The target is a TrmH family RNA methyltransferase from Tistrella.

Target sequence: MMQIEDPDAGGCFAVGLDRSSKPFNAGTLNRLVAAHGGAYTFTAGADWQTSQHWRHWDDAVAAEAAAPRPTVPHLAFDSPAAARFPEGFTLVAVELTDDAVDLPAFRHPPRAVYVLGPERGMLAPEFLDRATHVVKIPMRFSLNVAMAASLVLFDRLRSRERAGAVQRLNRRRAEAAVQAFLDQNRALRAPPPPPYAD

Starting nanobody, numbered sequentially along its chain: DVQLQASGGGSVQAGGSLRLSCVASQNISYFFILGWYRQVPGSQRERVALIYRKKTYYAGSVEGRFTISRDNAKNSIYLQMNNLKPEDSAVYYCRALGTELYWGQGTQVTVSS

All structures and binding effects described here come from computation, and none is an experimental measurement.

The first design carries R95L/E100D, and predicted affinity falls sharply. In the starting nanobody, Arg95 of CDR3 hydrogen-bonds to the backbone of target Leu128, Asp129 and Ala131, where a helix gives way to a loop. Glu100, also in CDR3, only grazes target Thr132 and His133. The mutant has no reliable binding pose. Leucine cannot donate side-chain hydrogen bonds, so losing the arginine is the likelier cause, although the two mutations are not separated. The starting sequence remains the current lead.

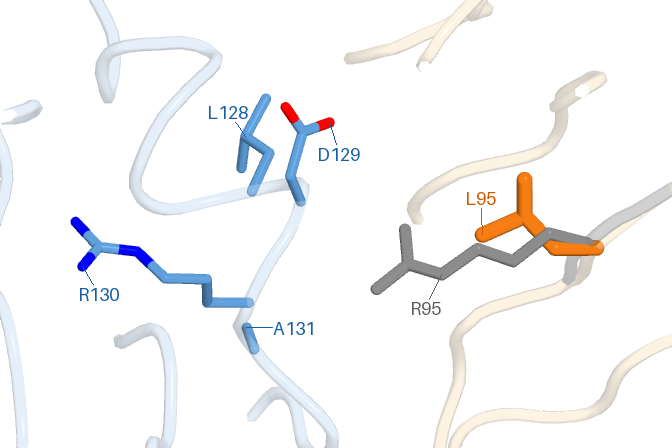
R95L overlaid on the lead's pose near target Leu128, Asp129 and Ala131, with the old side chain gray, the new one orange and target residues blue. Dashes in these pictures mark polar contacts in a single prediction; the text counts only contacts that most of the models share.

F32T/R95F is predicted to destabilize the complex severely. Phe32 in the lead's CDR1 rests against target Glu95, Val134 and Lys136, all on strands, and threonine offers them less surface. Phenylalanine at binder position 95 approaches arginine in bulk but has no polar group for the target backbone. No dependable pose emerges, and either change could contribute. Neither is kept.

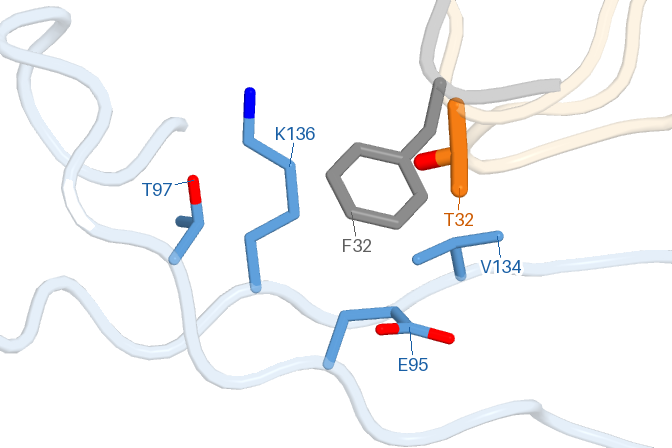
F32T superimposed on the lead's pose beside target Glu95, Val134 and Lys136.

With L50V/L101F, predicted binding is greatly reduced. The lead's Leu50, in CDR2, touches Leu128 on the target helix. Its Leu101, in CDR3, lies against target Thr132 and shares a main-chain hydrogen bond with it. Valine may be too short to reach the helix, or the phenyl ring may fit poorly beside Thr132, but without a credible model of the complex these possibilities cannot be told apart. The lead stands.

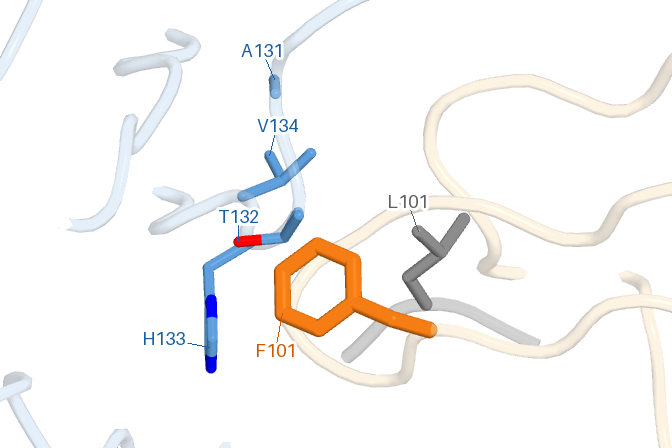
L101F placed on the lead's pose, with target Ala131, Thr132, His133 and Val134.

The next design, Y52F/R95T, shows a large decrease in predicted affinity. Tyr52 in CDR2 lies against target Glu95, Met122, Leu123 and Leu128, and hydrogen-bonds to Glu95 and the backbone of Leu123. Phenylalanine retains the ring but lacks the hydroxyl, while threonine at binder position 95 is much too short to stand in for arginine. Both mutations remove polar anchors, which plausibly explains why the nanobody finds no convincing placement. Both are dropped.

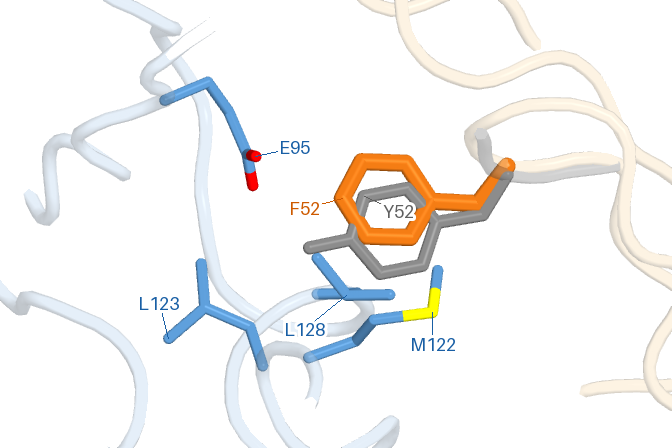
Y52F overlaid on the lead's pose among target Glu95, Met122, Leu123 and Leu128.

L97F/G98N is predicted to be highly damaging. In the lead's CDR3, Leu97 nestles against the target stretch from Ala131 to Val134, and Gly98 forms a backbone-to-backbone hydrogen bond with Val134. Such pairing requires the two chains to approach closely. A rigid ring at 97 or an added side chain at 98 could hold them apart, though the mutant's pose is too uncertain to confirm this. The lead is retained.

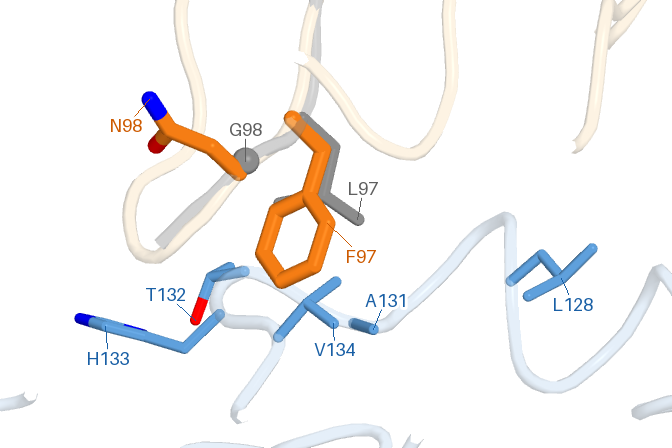
L97F/G98N superimposed on the lead's pose along target Ala131 to Val134.

For Y30R/E100D, predicted affinity increases. Binder position 30, in CDR1, makes no persistent contact with the target as either tyrosine or arginine. At position 100, the glancing contact of glutamate gives way to a hydrogen bond from aspartate to target His133, and the backbone of neighboring Thr99 gains a hydrogen bond to the same histidine. The shorter acid may help CDR3 settle along the strand, although an indirect effect of Arg30 cannot be excluded. The presence of E100D here also strengthens the case against R95L in the first design. Both mutations are carried forward in what is now the current lead.

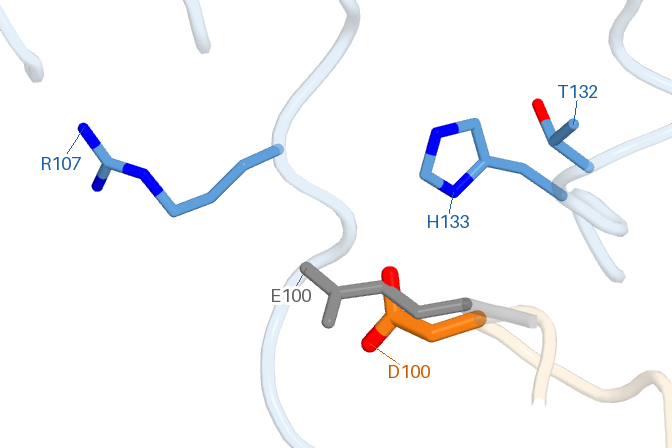
E100D shown with target Arg107, Thr132 and His133.

F32H/L101R leaves predicted binding essentially unchanged. Binder His32 touches target Val134 and Lys136, as Phe32 does in the current lead, and adds a hydrogen bond to Lys136. Arg101 preserves both the main-chain bond and the packing that Leu101 has with target Thr132, as befits an interaction that relies partly on backbone atoms. Elsewhere, binder Leu50 loses touch with target Leu128, and binder Lys55 with target Met122, perhaps offsetting the new bond. The design is not adopted.

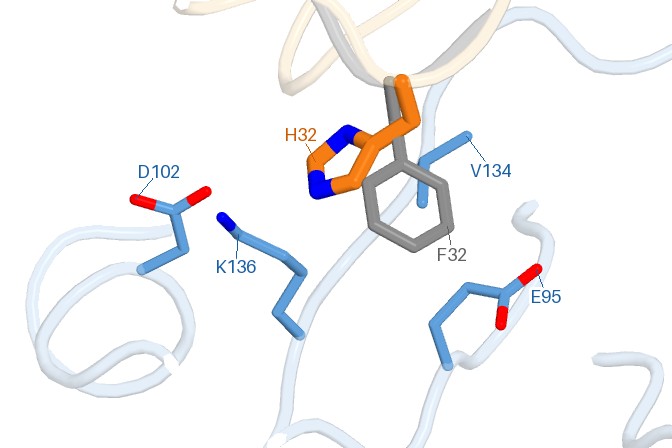
F32H beside target Glu95, Val134 and Lys136.

Predicted affinity drops steeply with L97Y/G98A. These mutations again enlarge the CDR3 residues that fit against target Ala131 to Val134, and again no trustworthy pose is found. Alanine adds only a methyl group, but even that could matter if the pairing with Val134 depends on glycine's size or flexibility. The tyrosine ring is an equally reasonable suspect. The lead keeps Leu97 and Gly98.

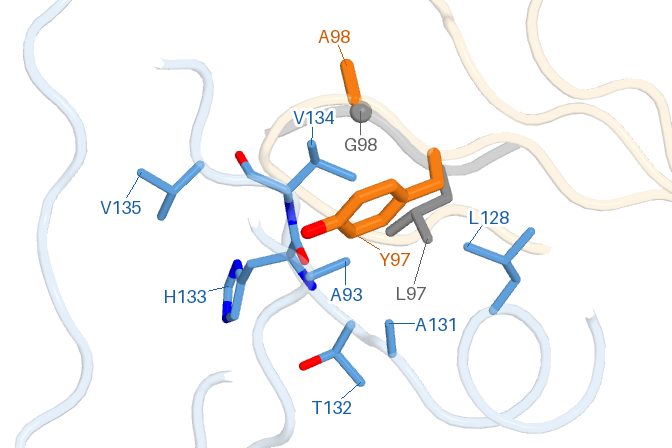
L97Y/G98A placed on the lead's pose, with target Leu128 and the segment from Ala131 to Val135.

F32Y/I33R is predicted to destabilize the complex markedly. The lead's Phe32 contacts target Val134 and Lys136, while Ile33, next to it in CDR1, makes a hydrophobic contact with target Leu128. Arginine would bring a long, charged side chain to that nonpolar spot. This seems more disruptive than adding a hydroxyl to Phe32, but the complex cannot be modelled with confidence and the blame stays shared. Neither mutation is retained.

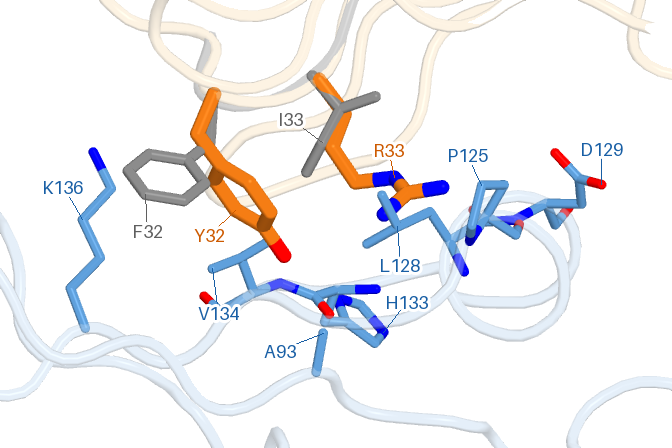
F32Y/I33R overlaid on the lead's pose near target Leu128, Asp129, Val134 and Lys136.

In the R95L/G98W design, predicted binding is drastically reduced. The lead's Arg95 leans on target Asp129 as well as bonding to the backbone around it, and leucine gives up those hydrogen bonds. Tryptophan puts the largest side chain where Gly98 meets the backbone of target Val134. Either could account for the absence of a well-defined pose, and the lead stays as it is.

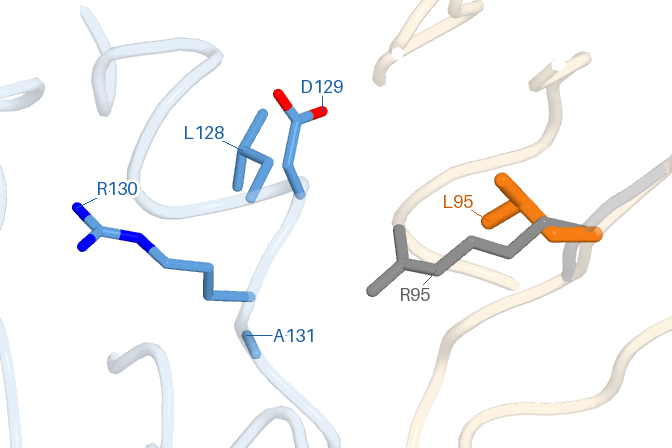
R95L superimposed on the lead's pose beside target Leu128, Asp129, Arg130 and Ala131.

L50I/K55I is predicted to be tolerated, with no clear gain or loss. Both mutations lie in CDR2. Ile50 maintains leucine's contact with target Leu128 and also reaches Pro125 in the same helix. Ile55 rests on target Met122 just as Lys55 does, suggesting that this contact needs hydrocarbon surface more than charge. The added contact with Pro125 brings no evident advantage, so the lead is not replaced.

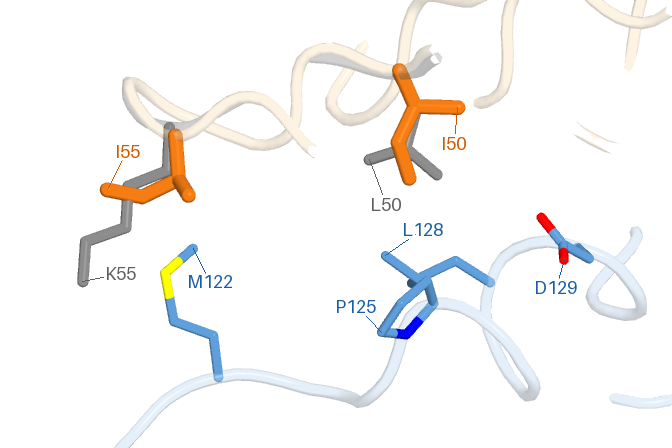
L50I/K55I with target Met122, Pro125, Leu128 and Asp129.

With R53K/T99S, predicted affinity holds about level. Arg53 in CDR2 forms a salt bridge with target Glu95, touches Met122 and hydrogen-bonds to the backbone of Leu96. Lysine keeps the salt bridge and the Met122 contact but not the backbone bond. In CDR3, Ser99 retains the main-chain hydrogen bond to target His133 while giving up threonine's contact with Phe106. The lost interactions appear to be secondary, and the lead is unchanged.

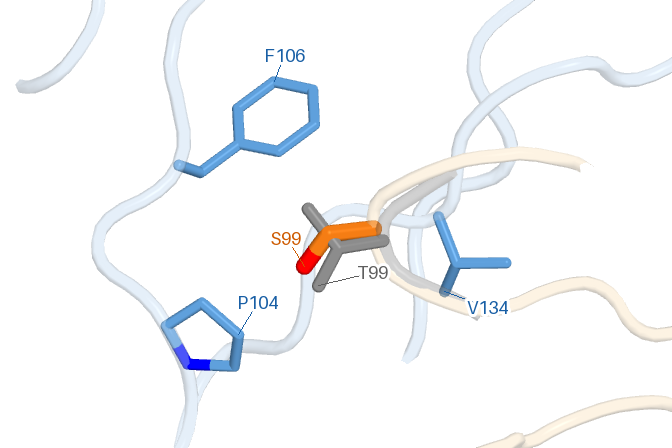
T99S near target Pro104, Phe106 and Val134.

R53K/L97Y is predicted to be severely damaging. Lys53 should still be able to pair with target Glu95, as it does in the preceding design, yet this mutant has no reliable pose. Suspicion therefore falls mainly on the tyrosine, which replaces the leucine fitted against target Ala131 to Val134. Every design so far with an aromatic ring at binder position 97 fares badly, consistent with a space that suits a smaller aliphatic side chain. The mutations are set aside.

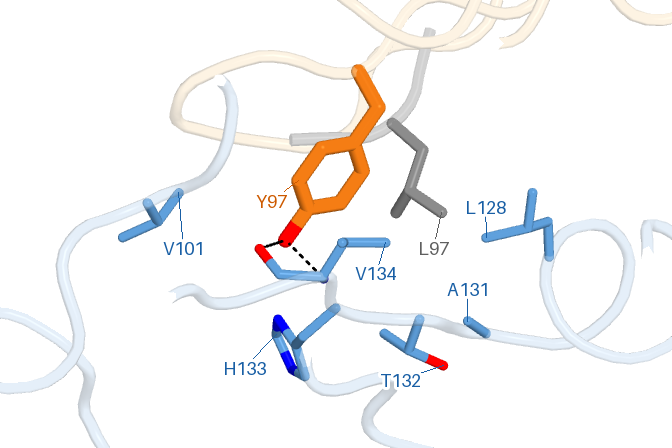
L97Y overlaid on the lead's pose, with target Val101, Leu128 and Ala131 to Val134.

For F32A/K54G, predicted affinity rises. Binder Ala32 still touches target Val134 but loses phenylalanine's contact with Lys136. Position 54, in CDR2, has no lasting target contact as either lysine or glycine. The contacts do not explain the gain. Glycine may ease a turn in CDR2, or alanine may let CDR1 sit more comfortably, but neither mutation is tested alone. The result does show that a ring at position 32 is dispensable in this model. This design becomes the current lead, with both mutations.

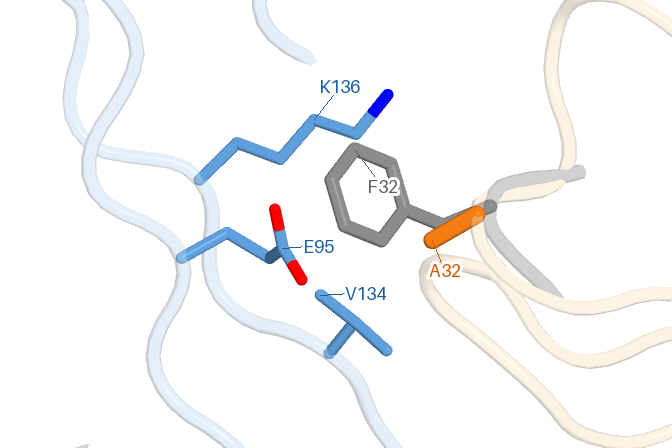
F32A beside target Glu95, Val134 and Lys136.

L50R/Y52S produces a large fall in predicted affinity. In the lead, Leu50 and Tyr52 both cover target Leu128, and the tyrosine also contacts Met122 and Leu123 while hydrogen-bonding to Glu95. Arginine introduces a charge at this largely hydrophobic patch, and serine removes the ring and is probably too short to reach Glu95. No convincing pose remains, and either mutation could be responsible. The lead is kept.

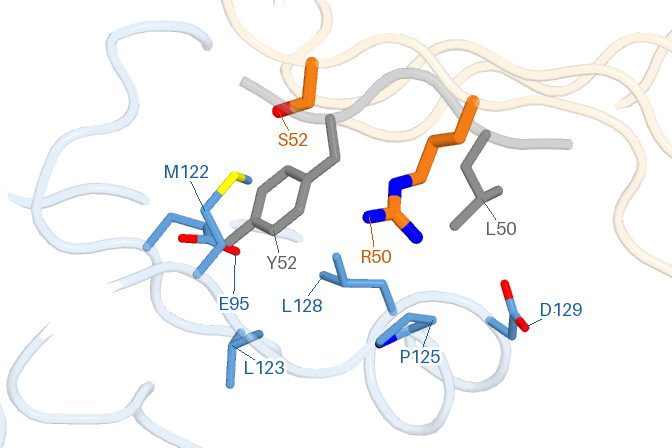
L50R/Y52S superimposed on the lead's pose among target Glu95, Met122, Leu123, Pro125, Leu128 and Asp129.

The best design overall carries Y30R/F32A/K54G/E100D. Its predicted binding is improved over the starting nanobody, and its interface is modelled with confidence.

Final sequence: DVQLQASGGGSVQAGGSLRLSCVASQNISRFAILGWYRQVPGSQRERVALIYRGKTYYAGSVEGRFTISRDNAKNSIYLQMNNLKPEDSAVYYCRALGTDLYWGQGTQVTVSS

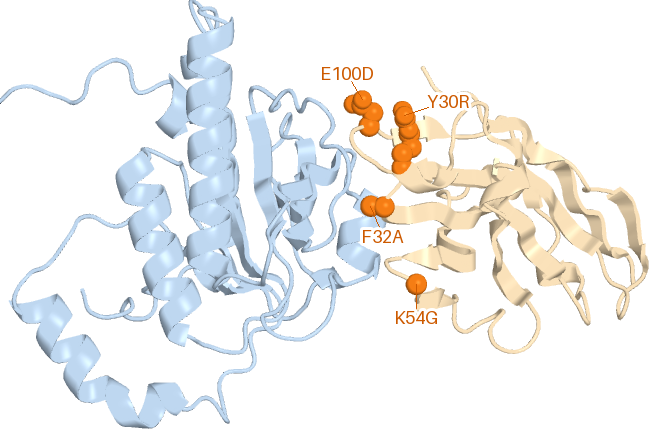
The whole final complex, with the target pale blue, the nanobody pale orange and the side chains that differ from the start as orange spheres.

The predictions favor a binder that grips the target's helix and the adjoining strand together. In CDR3, they favor Arg95 to bond with the backbone at the helix end, aliphatic Leu97 and minimal Gly98 against the strand, and a short acid at 100 for target His133. Framework Tyr37 and Arg47, which are never varied, meet target Asp129 with a hydrogen bond and a salt bridge. Target Leu128 is best served by nonpolar side chains, namely Ile33 and leucine or isoleucine at 50, while Tyr52 and a positive residue at 53 engage target Glu95 and Met122.

Binder positions 32, 55, 99 and 101 allow some variation, and the best design has alanine at 32, along with Arg30 and Gly54 outside the steady contacts. Because the mutations come in pairs, individual contributions remain inferences. With that limit, the predictions argue against replacing Arg95 or Tyr52, placing an aromatic ring at 97, adding a side chain at 98, or bringing a charge to 33 or 50.